Student: Which surface of the target does this minibinder cover?

Tutor: A patch of helices and adjoining loops on an Asp23/Gls24 family envelope stress response protein from Saccharopolyspora. Every structure and outcome here reflects how a prediction model sees the interface, with nothing measured in a lab.

Student: The target's sequence is: MTAAATKPEESASDEALEERGDLHINRSVLRKIAEHAADVDPGSARSGRKHAAGAEISGPDDALRVRLTVALRYPNPVRDTVASMRERVEAELSRIAGCTVRSIDVTVSGLVPPAAAPRVE

The 94-residue starting binder is: QYNLELYEHLSLHAQIGVLIGAKETEKGEKATMEELLDILRDVIKFNFNKDEEPFADLAISLHNEFAERLSKRYGISEKEFKRRGKRMIRKIFQ

Here is the predicted structure of the unmutated complex.
Amino acid sequence: MTAAATKPEESASDEALEERGDLHINRSVLRKIAEHAADVDPGSARSGRKHAAGAEISGPDDALRVRLTVALRYPNPVRDTVASMRERVEAELSRIAGCTVRSIDVTVSGLVPPAAAPRVE
Amino acid sequence: QYNLELYEHLSLHAQIGVLIGAKETEKGEKATMEELLDILRDVIKFNFNKDEEPFADLAISLHNEFAERLSKRYGISEKEFKRRGKRMIRKIFQ
């Protein structure tokens, strides 16, 4: 039952490096990981289909470049929310896909107040 | 049956690889589709807390990515692997 259990410590590290090509995660899935990580942040204005984050992933798995477009809830502090989103996106790409993020460029597409519905139209 | 806490420092991706390797070492032969599905279920349950905001669509996307790669490696139906995995994951997040 446990004869192979101890090999994972060193083998897991080596296996992850050796299996990069075999279990490589598609950029479209990495994009979904980043978008979801941003969308679950408390400062995100995501509501159903409205104001969902957009992400674009480029670069190698050990130095990903992420371009993130987000809508934020007002009056939450923009700088703090953006920092929180960067940390969450980086953490989830590492936790789920084993990827390392080199940079995250965040564009704030809008600020959504809690009392305002879209008034245009 | 594996204690995933021993591997919680690994990415979800790496946890799958380690558990497949351990299963195959234990049995002395390649994992079946059933065994691969069981491993994926356990890893997803470990890494996605159902008490937090649901991650069902993300988990299905991840499963489909693994299904595409593992089906080629194991010579099993990608379509069936995806279909069974989607059903499995929806049960986790209900």

What does L58T do to the binder?

Tutor: It comes out behind the start in the prediction. Threonine is smaller and less suited to a helix than leucine, which may matter here in helix 3, but neither binder is placed reliably enough to compare contacts.

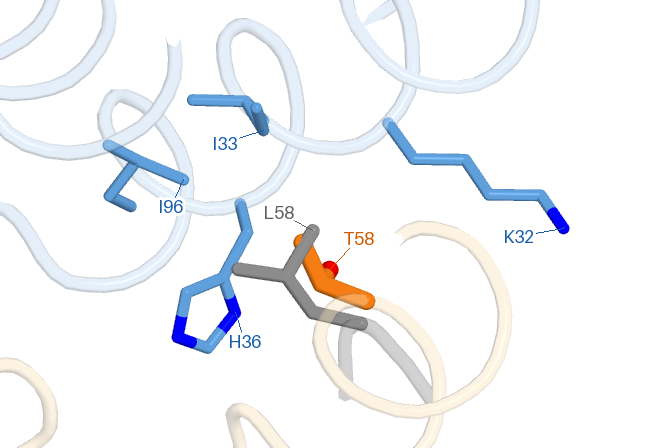
L58T, with the old side chain gray, the new one orange, and target K32, I33, H36 and I96 blue. The close-ups each come from a single predicted structure, whose polar contacts are dashed; the discussion ignores those that don't recur across predictions.

Student: What about T25V/L70F?

Tutor: The pair is inferior by the score. It removes a hydroxyl from helix 1 and adds an aromatic ring to helix 3. The docking remains uncertain, so the cause does too.

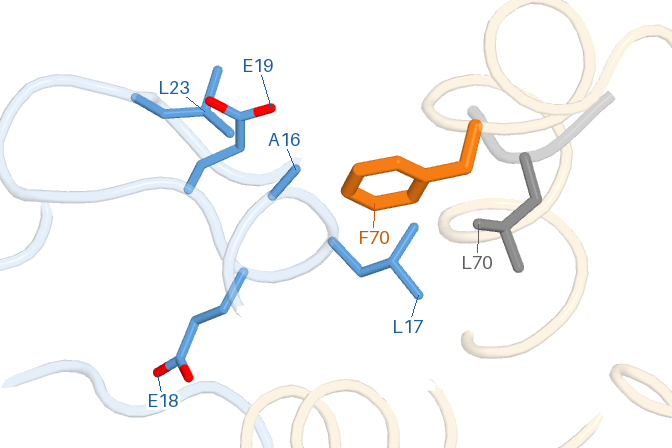
L70F with target A16, L17, E18, E19 and L23.

Student: And Y7M?

Tutor: This mutant also falls behind the start in the prediction. A flexible side chain replaces a ring in the loop before helix 1, with no dependable contacts to interpret.

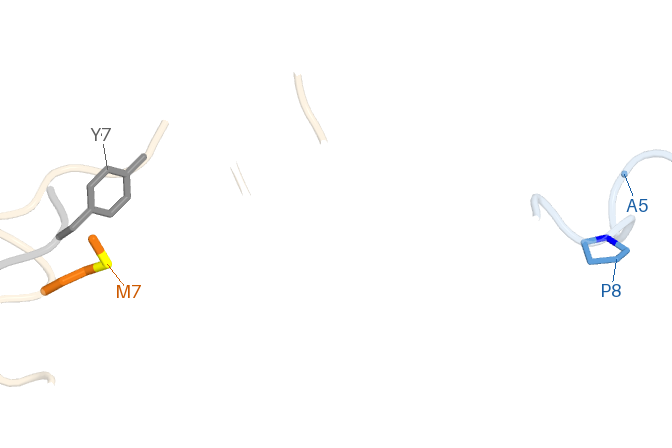
Y7M with target A5 and P8.

Student: How does L10F/L58E fare?

Tutor: By the score it is inferior, so the start remains the current lead. A loop residue grows and helix 3 gains a negative charge, but the binder's position is unresolved and neither substitution can be singled out.

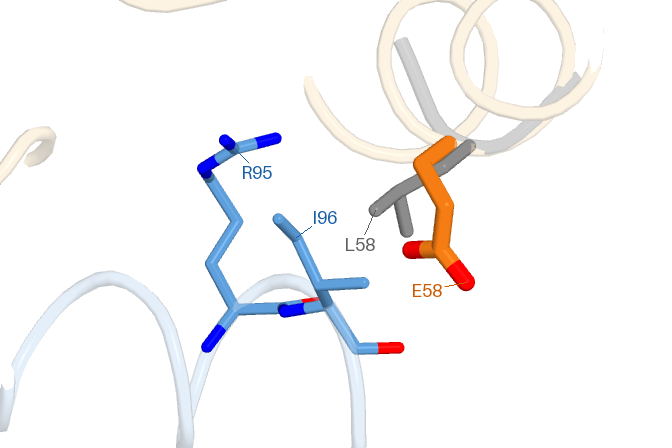
L58E with target R95 and I96.

Student: What happens with H13P?

Tutor: The modelled interface improves greatly, and this becomes the current lead. The binder now docks in a well-defined way, with its P13 against target L23 and I25. Proline is often comfortable at the beginning of a helix, as it is here in helix 1, and its nonpolar ring probably suits those hydrophobic loop residues better than histidine does.

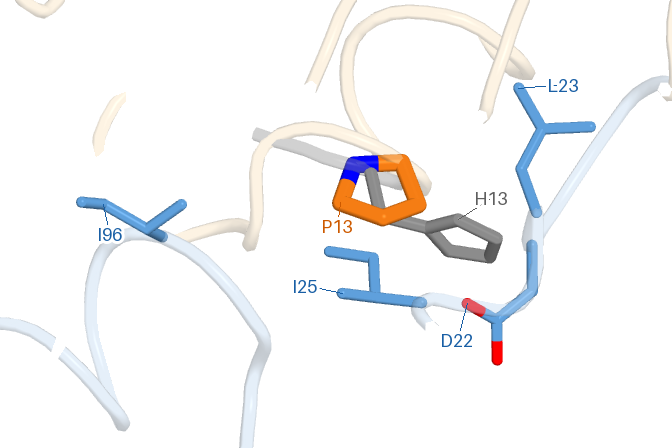
H13P with target D22, L23, I25 and I96.

Student: And adding R69Q?

Tutor: That comes out far ahead in the prediction and is kept. In helix 3, arginine hydrogen-bonds to target N26 and the backbone of target H24. Glutamine gives up the N26 bond, keeps the backbone bond and rests against target L23 and H24, while binder L62 gains contact with target I25. The shorter, neutral side chain may let the helix fit this loop more closely.

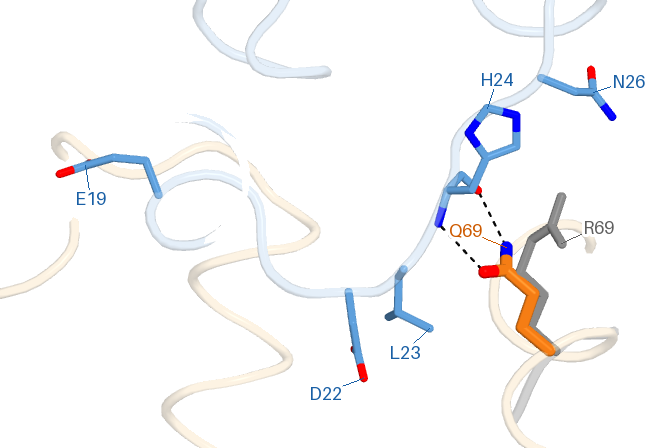
R69Q with target D22, L23, H24 and N26.

Student: With both in place, what does F48I do?

Tutor: It is about level by the score and is not kept. Either side chain at this loop position touches target I96, suggesting that a ring is optional. Binder F55 gains contact with target V40, and binder D57 forms a salt bridge with target K32, without net benefit.

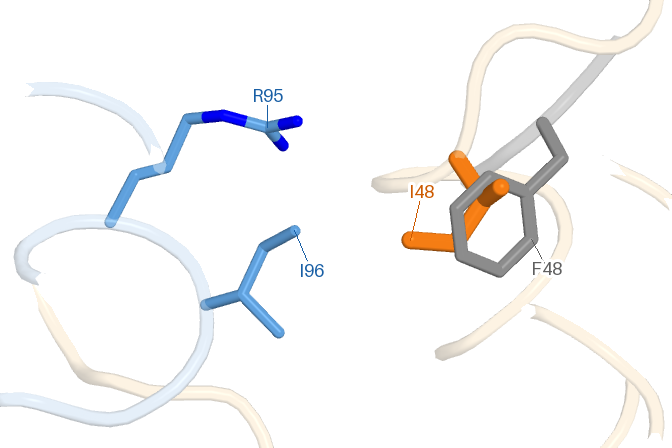
F48I with target R95 and I96.

Student: How about L12F?

Tutor: The modelled interface holds steady, so leucine stays. Both versions of this helix 1 residue lie against target I96 and share a backbone-to-backbone hydrogen bond with it. Phenylalanine also reaches target R95, which apparently adds little.

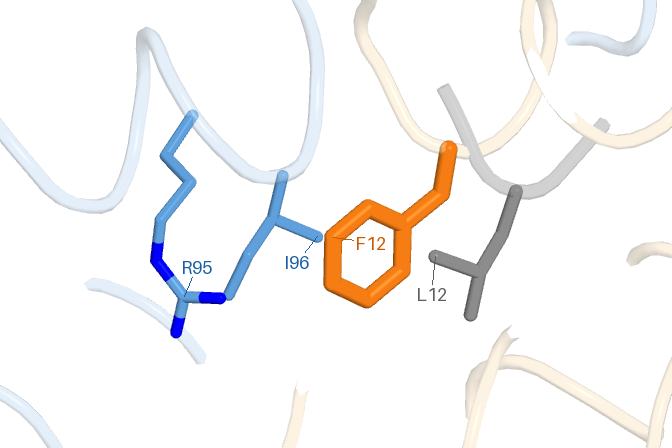
L12F with target R95 and I96.

Student: What comes of F66H?

Tutor: The modelled interface deteriorates sharply. From helix 3, phenylalanine spans target L23 and I25, whereas histidine touches only L23. A smaller, more polar ring seems a poor cover for this hydrophobic pair.

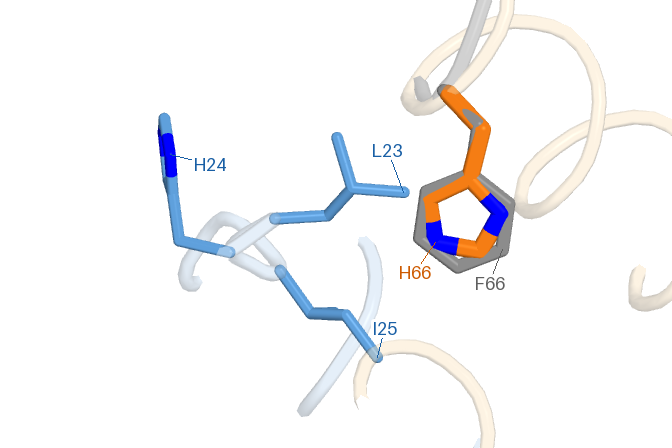
F66H with target L23, H24 and I25.

Student: And F66L?

Tutor: It is inferior to the current lead by the score, though less severely. Leucine also retains target L23 and misses I25, and binder L62 loses target V29 and I96. Together these mutants suggest that both hydrophobicity and reach matter, and the binder keeps F66.

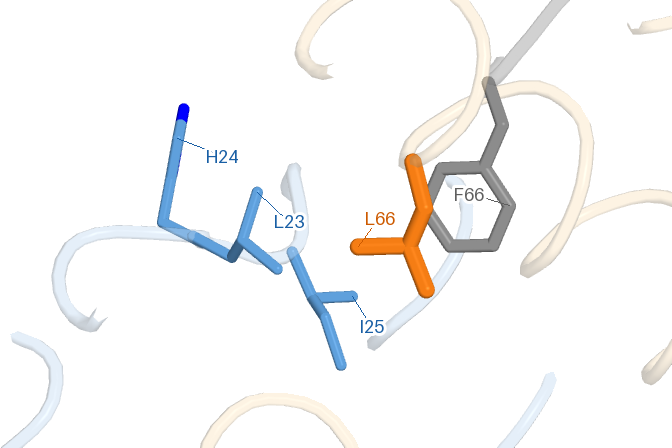
F66L with target L23, H24 and I25.

Student: What does P54G/F55V give?

Tutor: It comes out ahead in the prediction and becomes the current lead. In the loop, proline only grazes target H36, and glycine brushes target H36 and R46. In helix 3, valine preserves phenylalanine's contact with that histidine.

The gains lie nearby: binder E52 now hydrogen-bonds to target H36 and touches target V40, while binder E53 meets target R46. A freer backbone or a smaller neighbor may let the loop settle, but the two effects cannot be separated.

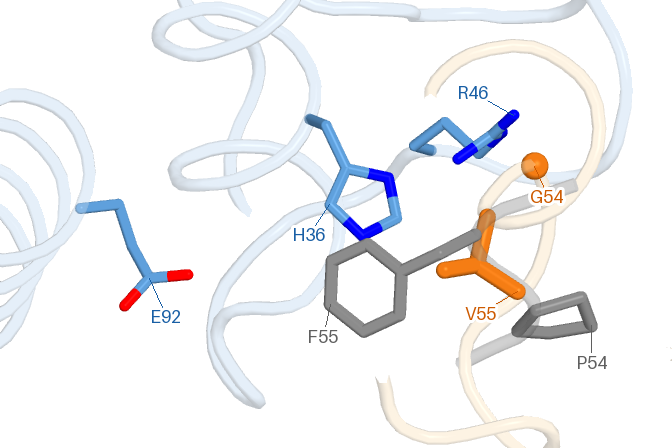
P54G/F55V with target H36, R46 and E92.

Student: How does L62F/E65N compare?

Tutor: It roughly ties in the prediction and is set aside. Both positions are in helix 3. At 62, phenylalanine keeps target I25 and I96 but loses V29. At 65, asparagine retains glutamate's hydrogen bonds to target N26 and contact with V29, adds a bond to the backbone of target H24, and leans on I25 instead of N26. Binder S11 also loses target A97, so gains and losses may cancel.

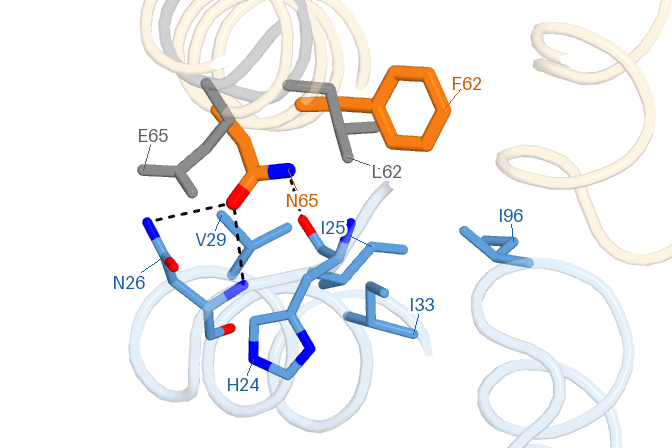
L62F/E65N with target H24, I25, N26, V29 and I96.

Student: What about E52Q?

Tutor: The score is essentially unchanged, and the current lead stands. In this loop, glutamine still touches target V40 and lies against target H36 without glutamate's hydrogen bond. That bond and the charge therefore look dispensable.

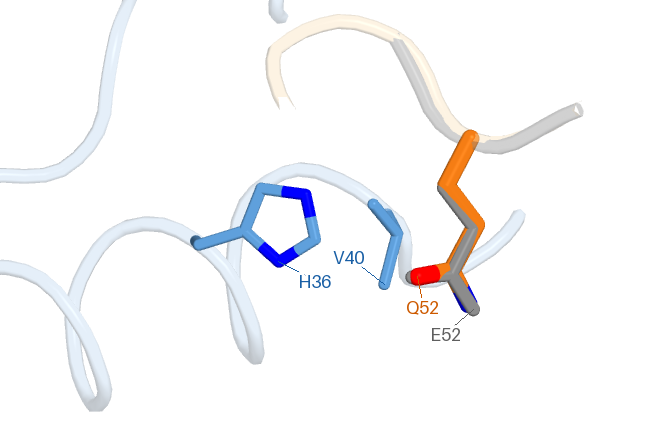
E52Q with target H36 and V40.

Student: And S11E/P13W?

Tutor: It comes out far behind in the prediction. In the current lead, loop residue S11 touches target A97 and binder P13 meets target L23 and I25, but the mutant has no reliable placement. Tryptophan may be too bulky, or glutamate unwelcome beside a nonpolar patch, or both.

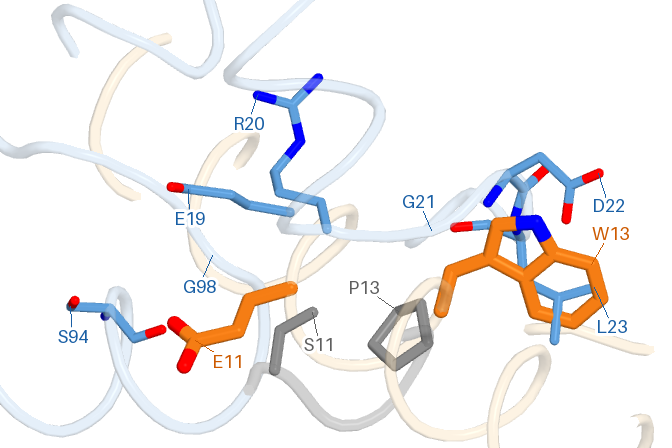
S11E/P13W with target G21, D22, L23, S94 and G98.

Student: What is the effect of A14Q?

Tutor: The modelled interface is much the same, and alanine stays. Neither residue makes a consistent target contact from this spot in helix 1, which probably explains the tolerance.

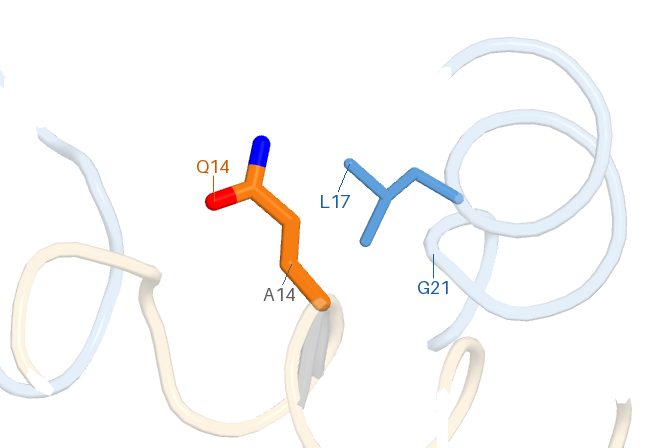
A14Q with target L17 and G21.

Student: How does L58F do?

Tutor: It is markedly inferior by the score. Leucine in helix 3 sits against K32, I33 and H36 on a target helix. Phenylalanine keeps these and adds target I96, yet binder L62 loses target I25 and V29. The larger ring may wedge the surfaces apart at its neighbor's expense.

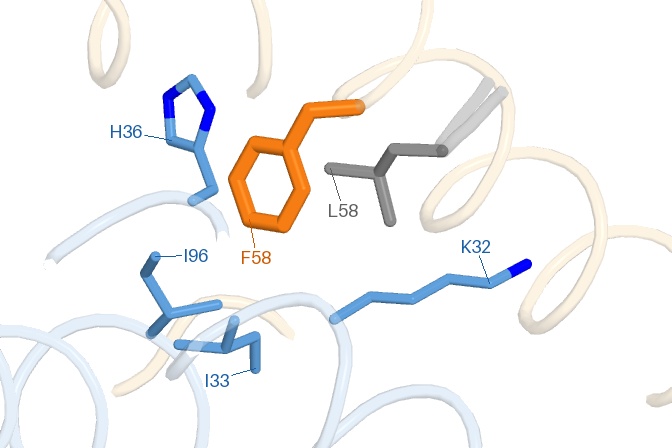
L58F with target K32, I33, H36 and I96.

Student: What about G54Y/F66D?

Tutor: The modelled interface deteriorates severely. Binder G54's glancing contacts and F66's cover of target L23 and I25 give way to uncertain docking. A short, charged aspartate plausibly mismatches that hydrophobic pair, consistent with the other substitutions at 66, although tyrosine in the loop could contribute.

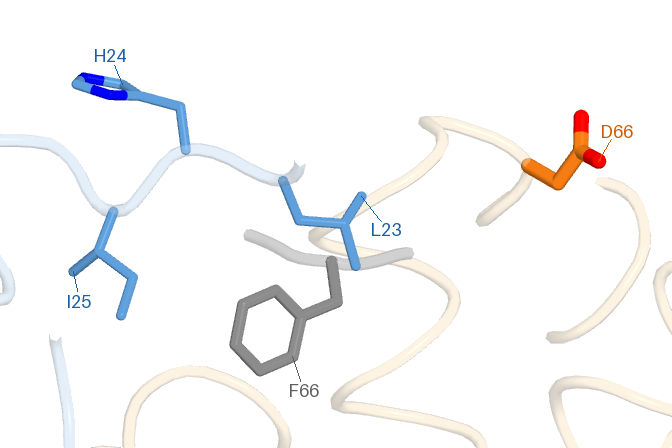
F66D with target L23, H24 and I25.

Student: And A14G/E52D?

Tutor: It comes out about even in the prediction and is not adopted. Position 14 in helix 1 still has no lasting target contact. In the loop, aspartate touches target H36 and V40 without glutamate's hydrogen bond, while the backbone of binder E53 gains one to target H36, perhaps compensating.

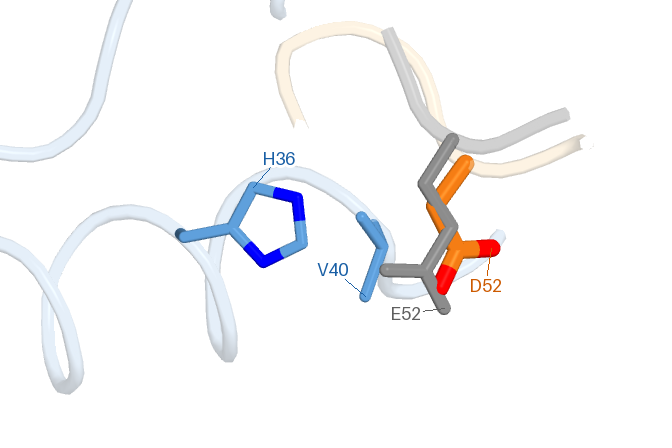
E52D with target H36 and V40.

Student: Which design is best overall?

Tutor: The one carrying H13P/P54G/F55V/R69Q, which is far superior to the start by the score and has a confidently predicted interface. Its sequence is: QYNLELYEHLSLPAQIGVLIGAKETEKGEKATMEELLDILRDVIKFNFNKDEEGVADLAISLHNEFAEQLSKRYGISEKEFKRRGKRMIRKIFQ

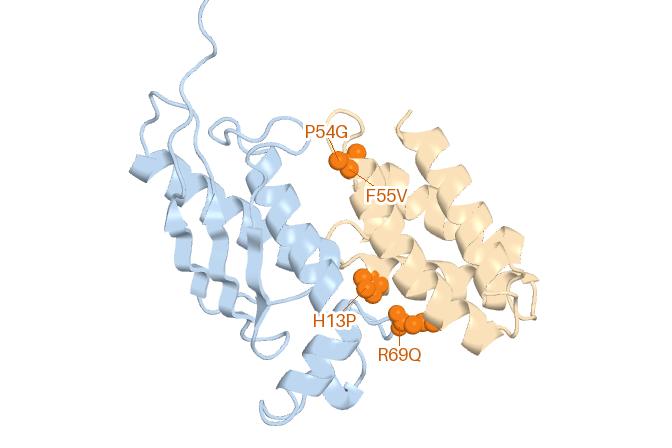
The whole complex, with the target pale blue, the binder pale orange, and the side chains changed by H13P/P54G/F55V/R69Q as orange spheres.

Student: So what does this target want from a binder?

Tutor: The predictions favor hydrophobic cover for target L23 and I25, with a compact proline at binder position 13 and phenylalanine at 66, supported by binder I16 and L70. They favor polar partners along the same target loop: glutamine over arginine at binder 69 for the backbone of target H24, alongside binder E65 bonding to target N26 and binder R73 to the backbone of target D22.

Against the target's helices, leucine is the preferred size at binder 58, with a hydrophobic residue at 62. Binder 12 and 48 meet target I96 and accept either nonpolar side chain tried. Near target H36, the binder's G54/V55 pairing is favored, while its position 52 is tolerant, as is position 14 in helix 1.

The predictions argue against a smaller or polar residue at 66, extra bulk at 58, and the combination S11E/P13W. An added contact is no guarantee of a better modelled interface, especially when neighboring residues lose theirs.